The site on this bacterial DUF3892 domain-containing protein posed a mixed chemical problem: a binder had to accommodate a strand bearing two tryptophans, the polar backbone along that strand, and an acidic helix beside it. Nothing was tested at the bench, and all structures and binding outcomes described here were computed.

Target sequence: MADVQVTCINKPHRDSKHESITHLGGTTWRWPRQDVVDSINAKTNTFYTLVDGKRANVGVVDGPNGQYLRTYADGVWNDNLLALPECSA

Starting minibinder, 73 residues: SERDEELFRRGMRIIMRGMFEGEEAFREALREALRIVKASGNERLFRRFVRRLYRMVVSPEMKEVLREVLREQ

Predicted starting complex, target first:
Amino acid sequence: MADVQVTCINKPHRDSKHESITHLGGTTWRWPRQDVVDSINAKTNTFYTLVDGKRANVGVVDGPNGQYLRTYADGVWNDNLLALPECSA
Amino acid sequence: SERDEELFRRGMRIIMRGMFEGEEAFREALREALRIVKASGNERLFRRFVRRLYRMVVSPEMKEVLREVLREQ
Repeated sequence: MADVQVTCINKPHRDSKHESITHLGGTTWRWPRQDVVDSINAKTNTFYTLVDGKRANVGVVDGPNGQYLRTYADGVWNDNLLALPECSA
Repeated sequence: SERDEELFRRGMRIIMRGMFEGEEAFREALREALRIVKASGNERLFRRFVRRLYRMVVSPEMKEVLREVLREQ
């Protein structure tokens, strides 16, 4: 099981909320949100962000329209995924 | 079919486990996942799985590994 850094996301609009993130990725990979959710739930990988030198873990959140992803550090949710640049096409 | 989708998800889980563990682990994961999905007998499912793999892997180096393993099939 690898601890994988997320360095980019895709979303429909620059003002999109966490629930609207469609893909997460890194230098070698880009996965639809559901694949990252499934990996976390099945414990095949863990995922994290590193923003301004600060690590935050990616966790699964149950929302009214299904599961989505947010980051947390020290028990507190934060917006590190939304701070990431768009993954290249 | 529901069984076909279960095989697809099983193949995906194998890839997810192996993809970040180095090139040899990635090759082994690809071979196993492709074998499982191919064993379904559903060629449309297999083509869909291969298409998904090309979208999941973005580095040219890892795409070349994928091509090499596919040629073995």

The first candidate carried the substitution M56→D in binder helix 3, where methionine lay against target W31 and shared a backbone hydrogen bond with target R30. The prediction was that M56→D greatly weakened binding relative to the start. Aspartate kept these contacts and also lay against R30, while binder R55 came close to that like-charged target residue. Placing a carboxylate against a tryptophan ring probably carried a desolvation cost.

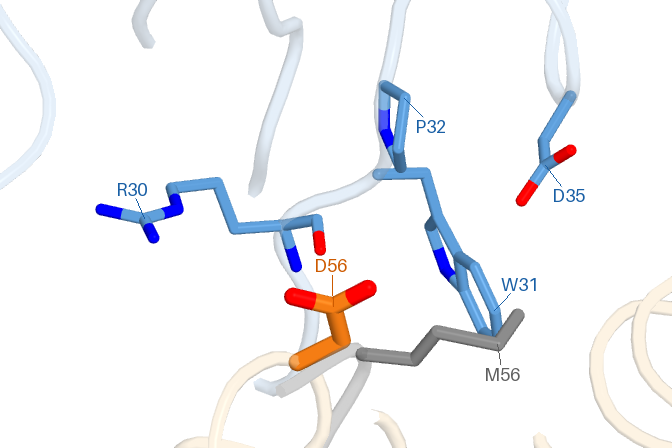
M56→D with target R30, W31, P32 and D35; close-ups show the old side chain in gray, the new in orange and target residues in blue. Here and below, any dashes link polar atoms that lie close in one sampled model; the text counts only contacts that most of the models share.

F20→Y altered a binder loop residue that touched target A2, V4, W29, W31 and N45. The computed binding call was a large loss. The candidate could not be placed reliably on the target, so any explanation was tentative, but this largely nonpolar patch may not have accommodated an added hydroxyl.

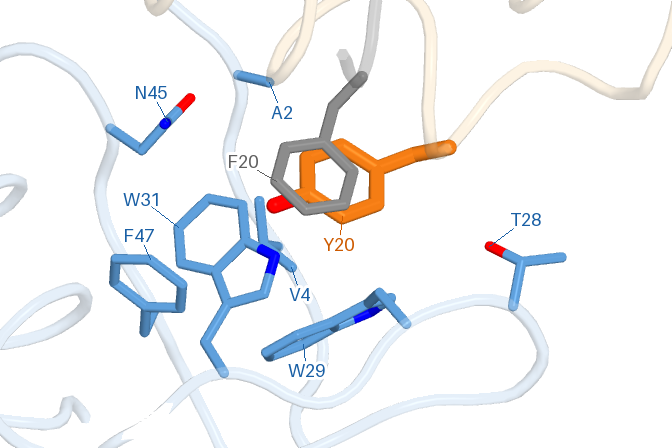
F20→Y with target A2, V4, W29, W31, N45 and F47.

S59→A removed the hydroxyl from a binder loop serine resting against target T28. Our model suggested that this enhanced recognition, and the candidate became the running best. Alanine stayed against T28 and added a backbone hydrogen bond to it, perhaps because the loop settled more easily beside the target's strand.

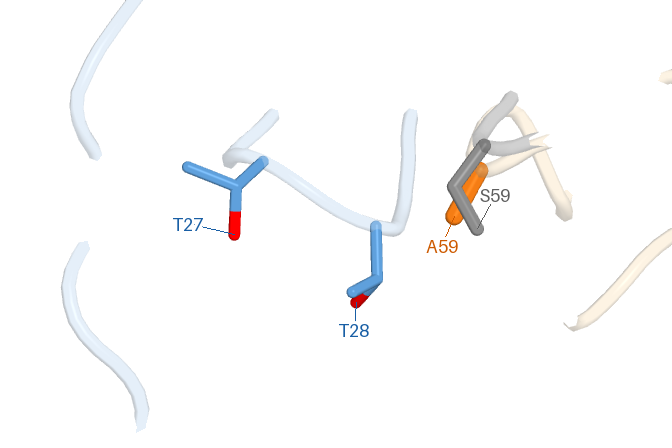
S59→A with target T27 and T28.

F20→V put a small, branched side chain in place of the ring that now contacted target V4, W29, W31 and N45. The variant was predicted to perform far worse than the running best. No reliable binding arrangement emerged. Valine was probably too short to span the patch.

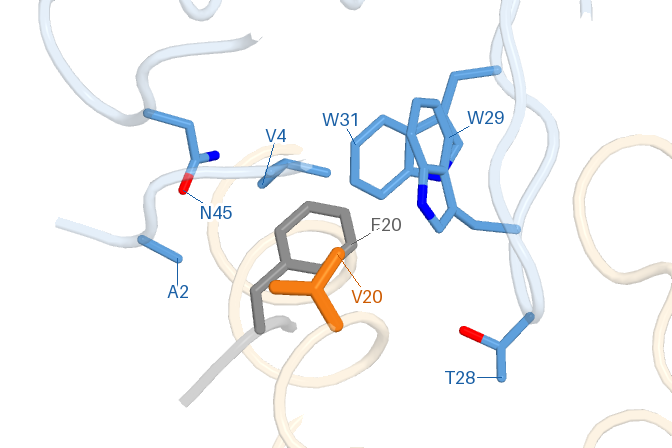
F20→V with target A2, V4, W29, W31 and N45.

The next candidate combined F20→Y, at the same patch, with A59→L, where alanine touched and hydrogen-bonded to target T28. The pair was expected to weaken binding greatly. The complex again had no dependable geometry. Tyrosine alone had already produced such a result, so the effect of leucine could not be judged.

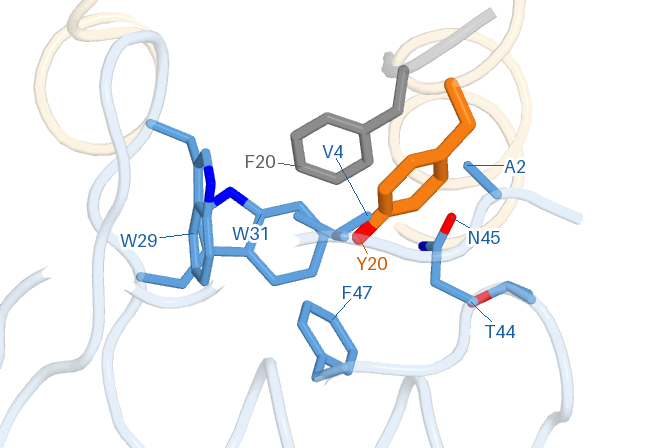
F20→Y, with the variant laid onto the earlier design's pose, near target V4, W29, W31 and N45.

M16→Y changed a residue in binder helix 1 that contacted target W31, D35 and S39 and made a backbone hydrogen bond to target N45. The modelled call was a large gain, and the substitution joined S59→A in the running best. Tyrosine retained those interactions, reached target D38 and T44, and hydrogen-bonded to D35, which binder M56 now touched as well. A ring tipped with a hydroxyl plausibly suited this boundary between tryptophan and acidic helix.

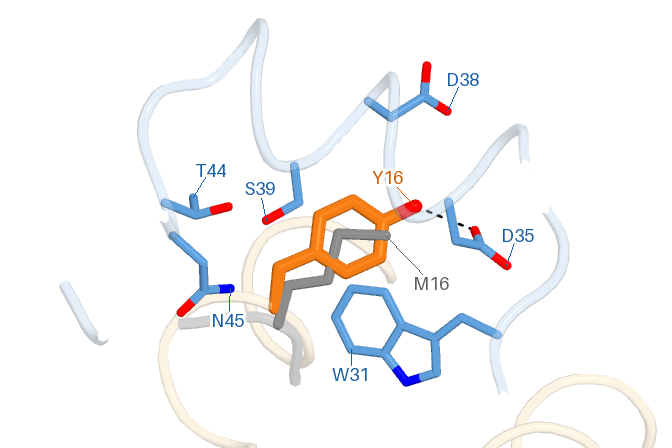
M16→Y with target W31, D35, D38, S39, T44 and N45.

M19→F placed a ring in helix 1 where methionine lay against target W29 and W31. Our model suggested essentially no effect on recognition, and methionine was retained. Phenylalanine touched the same tryptophans, while binder F20 gained contact with target F47 and binder M62 lost target T28. Either hydrophobic side chain appeared adequate.

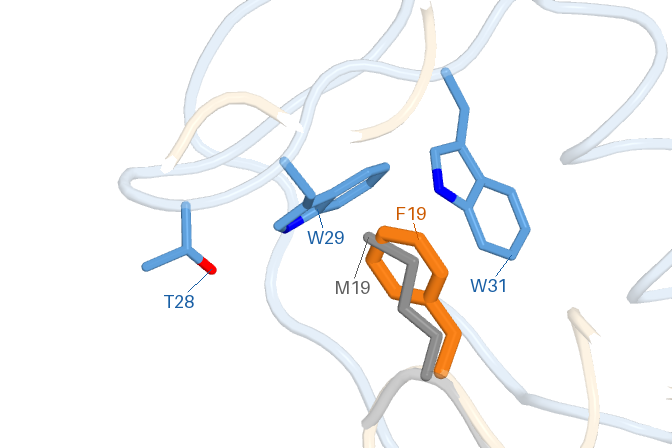
M19→F with target T28, W29 and W31.

G18→A added a methyl group at a helix 1 position with no consistent target contact. In the calculation, the variant performed worse than the running best. Alanine did not engage the target either. Binder R52 gained a salt bridge to target D38, but binder M19 lost target W29, and binder E21 lost its hydrogen bonds to the backbone of target M1 and A2. The methyl may have disturbed the binder's own packing and shifted its neighbors.

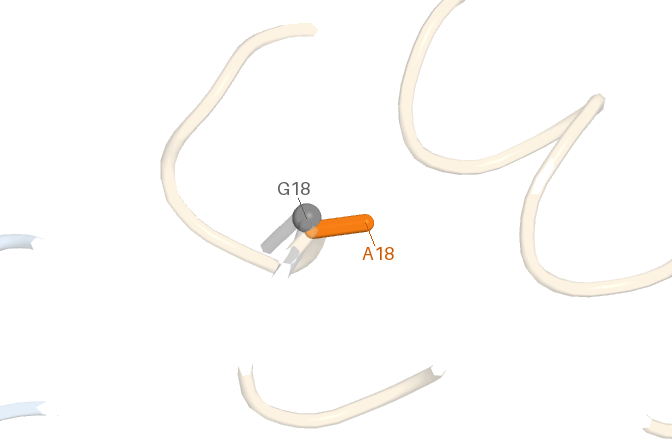
G18→A, with no target residue close enough to be drawn.

R17→H and M56→W came together. Binder R17, in helix 1, touched target T44, while M56 lay against target W31 and D35 and bonded to the target's R30 backbone. The prediction was much weaker binding. Both new residues kept the old contacts, and tryptophan added a hydrogen bond to D35. The contacts therefore did not explain the loss, and neither substitution was isolated.

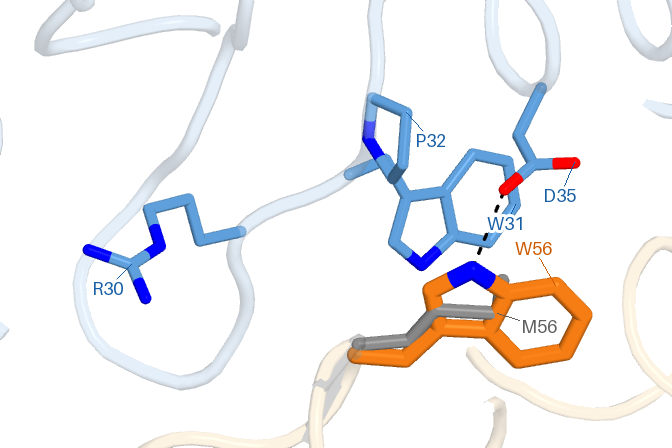
M56→W with target R30, W31, P32 and D35.

M56→Y replaced only that methionine, beside target R30, W31 and D35. The computed call was a large loss. Tyrosine added contact with target P32 and a hydrogen bond to D35, but binder A59 lost its backbone bond to target T28. Considered with the aspartate and tryptophan candidates, this suggested that a flexible, nonpolar chain fitted here better than a charge or a rigid ring.

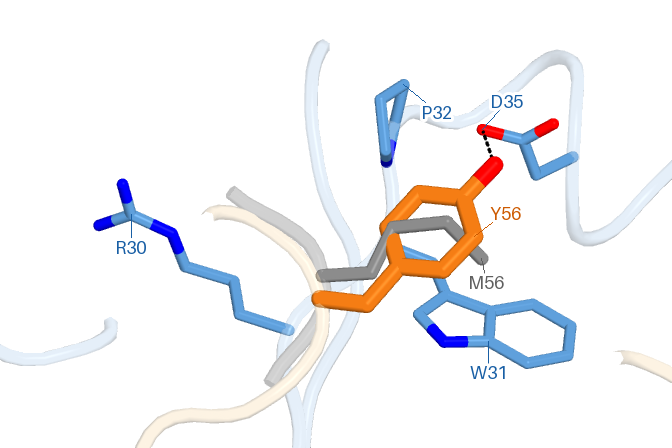
M56→Y with target R30, W31, P32 and D35.

F20→L exchanged the ring against target V4, W29, W31 and N45 for an aliphatic group. Our model suggested that it hindered recognition. Leucine kept V4 and the tryptophans, trading N45 for target F47, and binder E21 gained contact with target A2. However, binder M19 left W29, and binder M56 and V58 lost their backbone bonds to target R30 and T28, respectively. Leucine seemed to supply the hydrophobicity without the shape that held the rest of the interface in register.

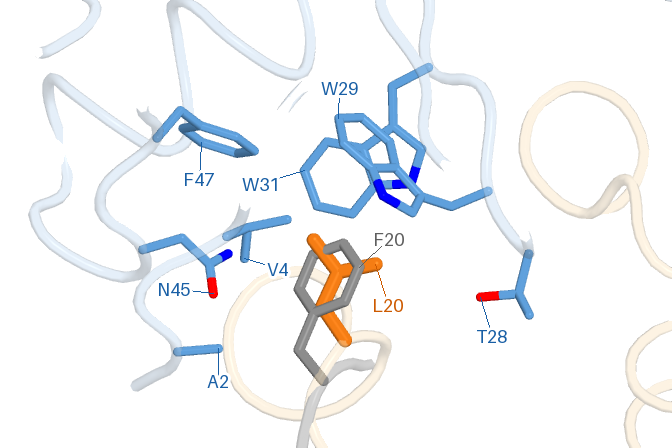
F20→L with target V4, W29, W31, N45 and F47.

F20→L was then paired with A59→F, altering both the ring on the target's tryptophans and the alanine bonded to target T28. This variant was predicted to perform worse than the running best. Leucine made the same contacts as before, and binder F59 touched target T28 and W29 but lacked alanine's backbone bond. Binder R13 and R52 gained target T44 and D38, respectively, whereas binder M19, E21 and M56 lost their links to target W29, M1 and R30. The added ring apparently could not make up for the one removed.

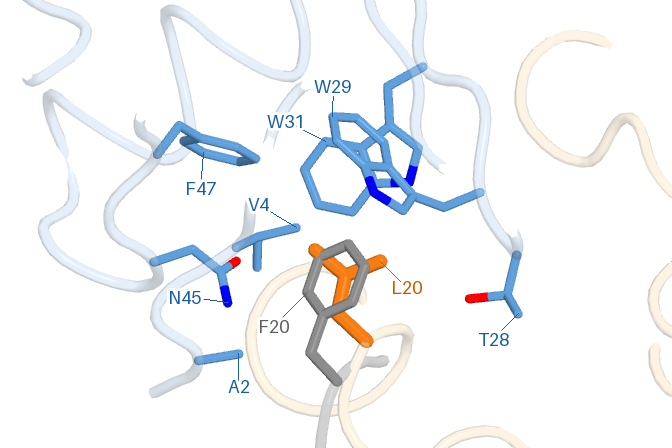
F20→L in the paired candidate, with target V4, W29, W31, N45 and F47.

F20→H and E21→F changed adjacent loop residues, the first lying on the target's tryptophan patch and the second hydrogen-bonded to the backbone of target M1 and A2. Together they were expected to weaken binding sharply. Histidine kept target V4, W29 and W31 but not N45, and binder F21 merely rested on A2. Binder Y16 lost target T44 and N45, and binder A59 its bond to target T28. A more polar ring, the missing glutamate or both could have been responsible.

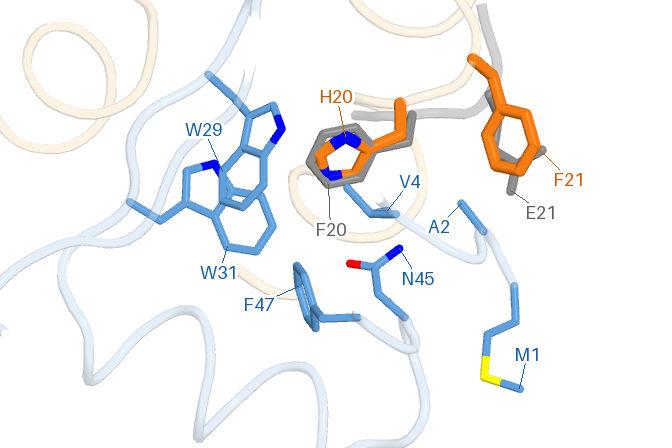
F20→H and E21→F with target M1, A2, V4, W29, W31 and N45.

R55→F and M62→Q replaced a helix 3 arginine that only grazed target R30 and a helix 4 methionine that lay against target T28. The modelled call was no appreciable change, and neither was carried forward. Each new side chain only brushed its target neighbor, suggesting that these positions were peripheral.

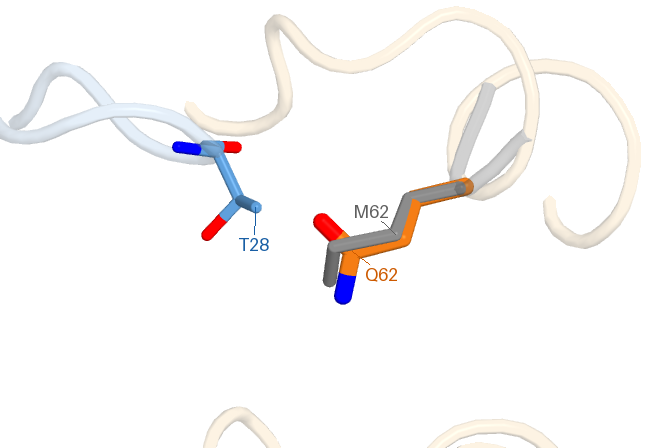
M62→Q with target T28.

V58→T was combined with L70→V. The loop valine touched target T28 and W29 and shared a backbone bond with T28, whereas the helix 4 leucine had no persistent target contact. Our model suggested enhanced recognition, and both entered the running best. Threonine kept the backbone bond, added hydrogen bonds to the backbone of T28 and W29, and lay against target W29 and R30; binder V70 stayed out of the interface. A hydroxyl on a valine-sized frame plausibly suited the strand edge, although the two substitutions were not separated.

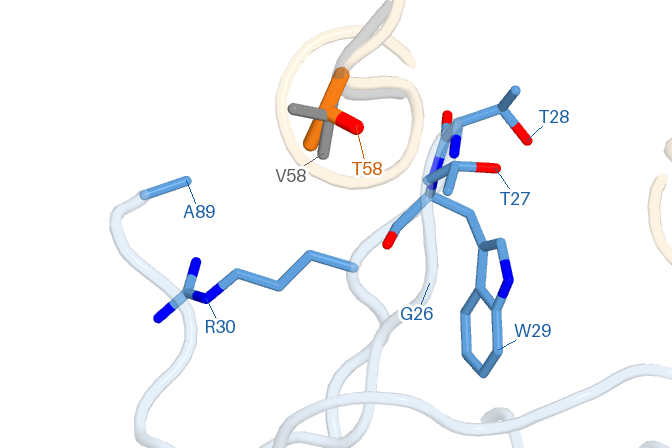
V58→T with target G26, T27, T28, W29 and R30.

Y16→I and R52→L removed the tyrosine spanning target W31, D35, D38, S39 and T44, along with a helix 3 salt bridge to D35. The variant was computed to perform far worse than the running best. Its position on the target was uncertain. Depriving D35 of these polar partners was a possible cause, but neither substitution could be blamed individually.

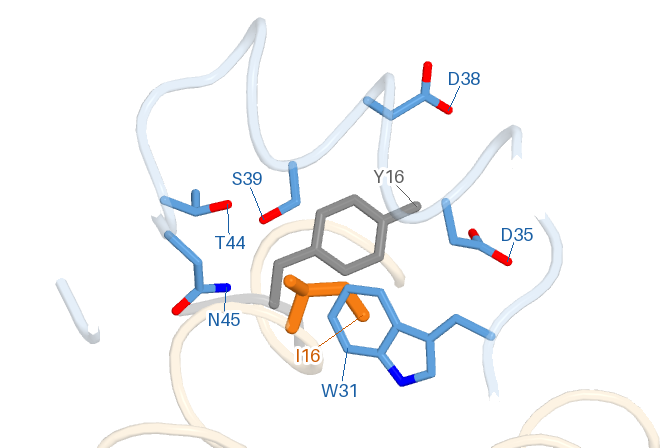
Y16→I, with the variant laid onto the earlier design's pose, near target W31, D35, D38, S39 and T44.

The best design overall carried M16→Y, V58→T, S59→A and L70→V. It had a confidently modelled interface and was predicted to bind far better than the start.

Final sequence: SERDEELFRRGMRIIYRGMFEGEEAFREALREALRIVKASGNERLFRRFVRRLYRMVTAPEMKEVLREVVREQ

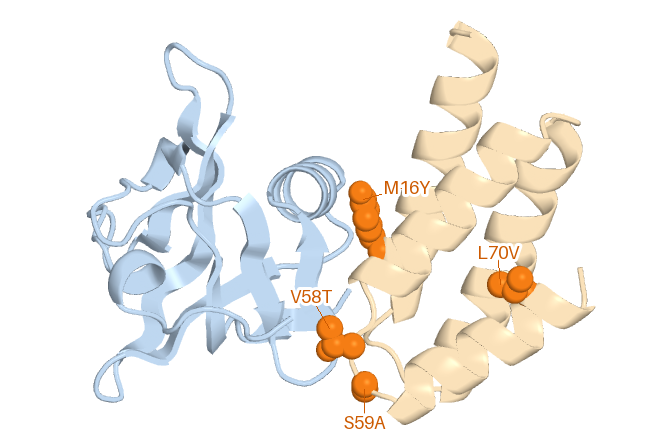
The final complex, with the target in pale blue, the binder in pale orange and side chains that differ from the start as orange spheres.

The predictions favored a binder that covered target W29 and W31 with well-fitted hydrophobic groups and met the surrounding polar atoms with hydrogen bonds. On the binder, this meant phenylalanine at 20, methionine or phenylalanine at 19, flexible methionine at 56, and tyrosine at 16 reaching target D35. Along the target backbone from T28 to R30, they favored alanine at binder position 59 and, with less certain credit, threonine at 58. The best design also kept binder E21 bonded to the target's N-terminal backbone and binder R52 paired with D35, though neither was varied alone. The predictions argued against a smaller or more polar residue at 20, aspartate or a bulky ring at 56, and even a methyl group on binder G18.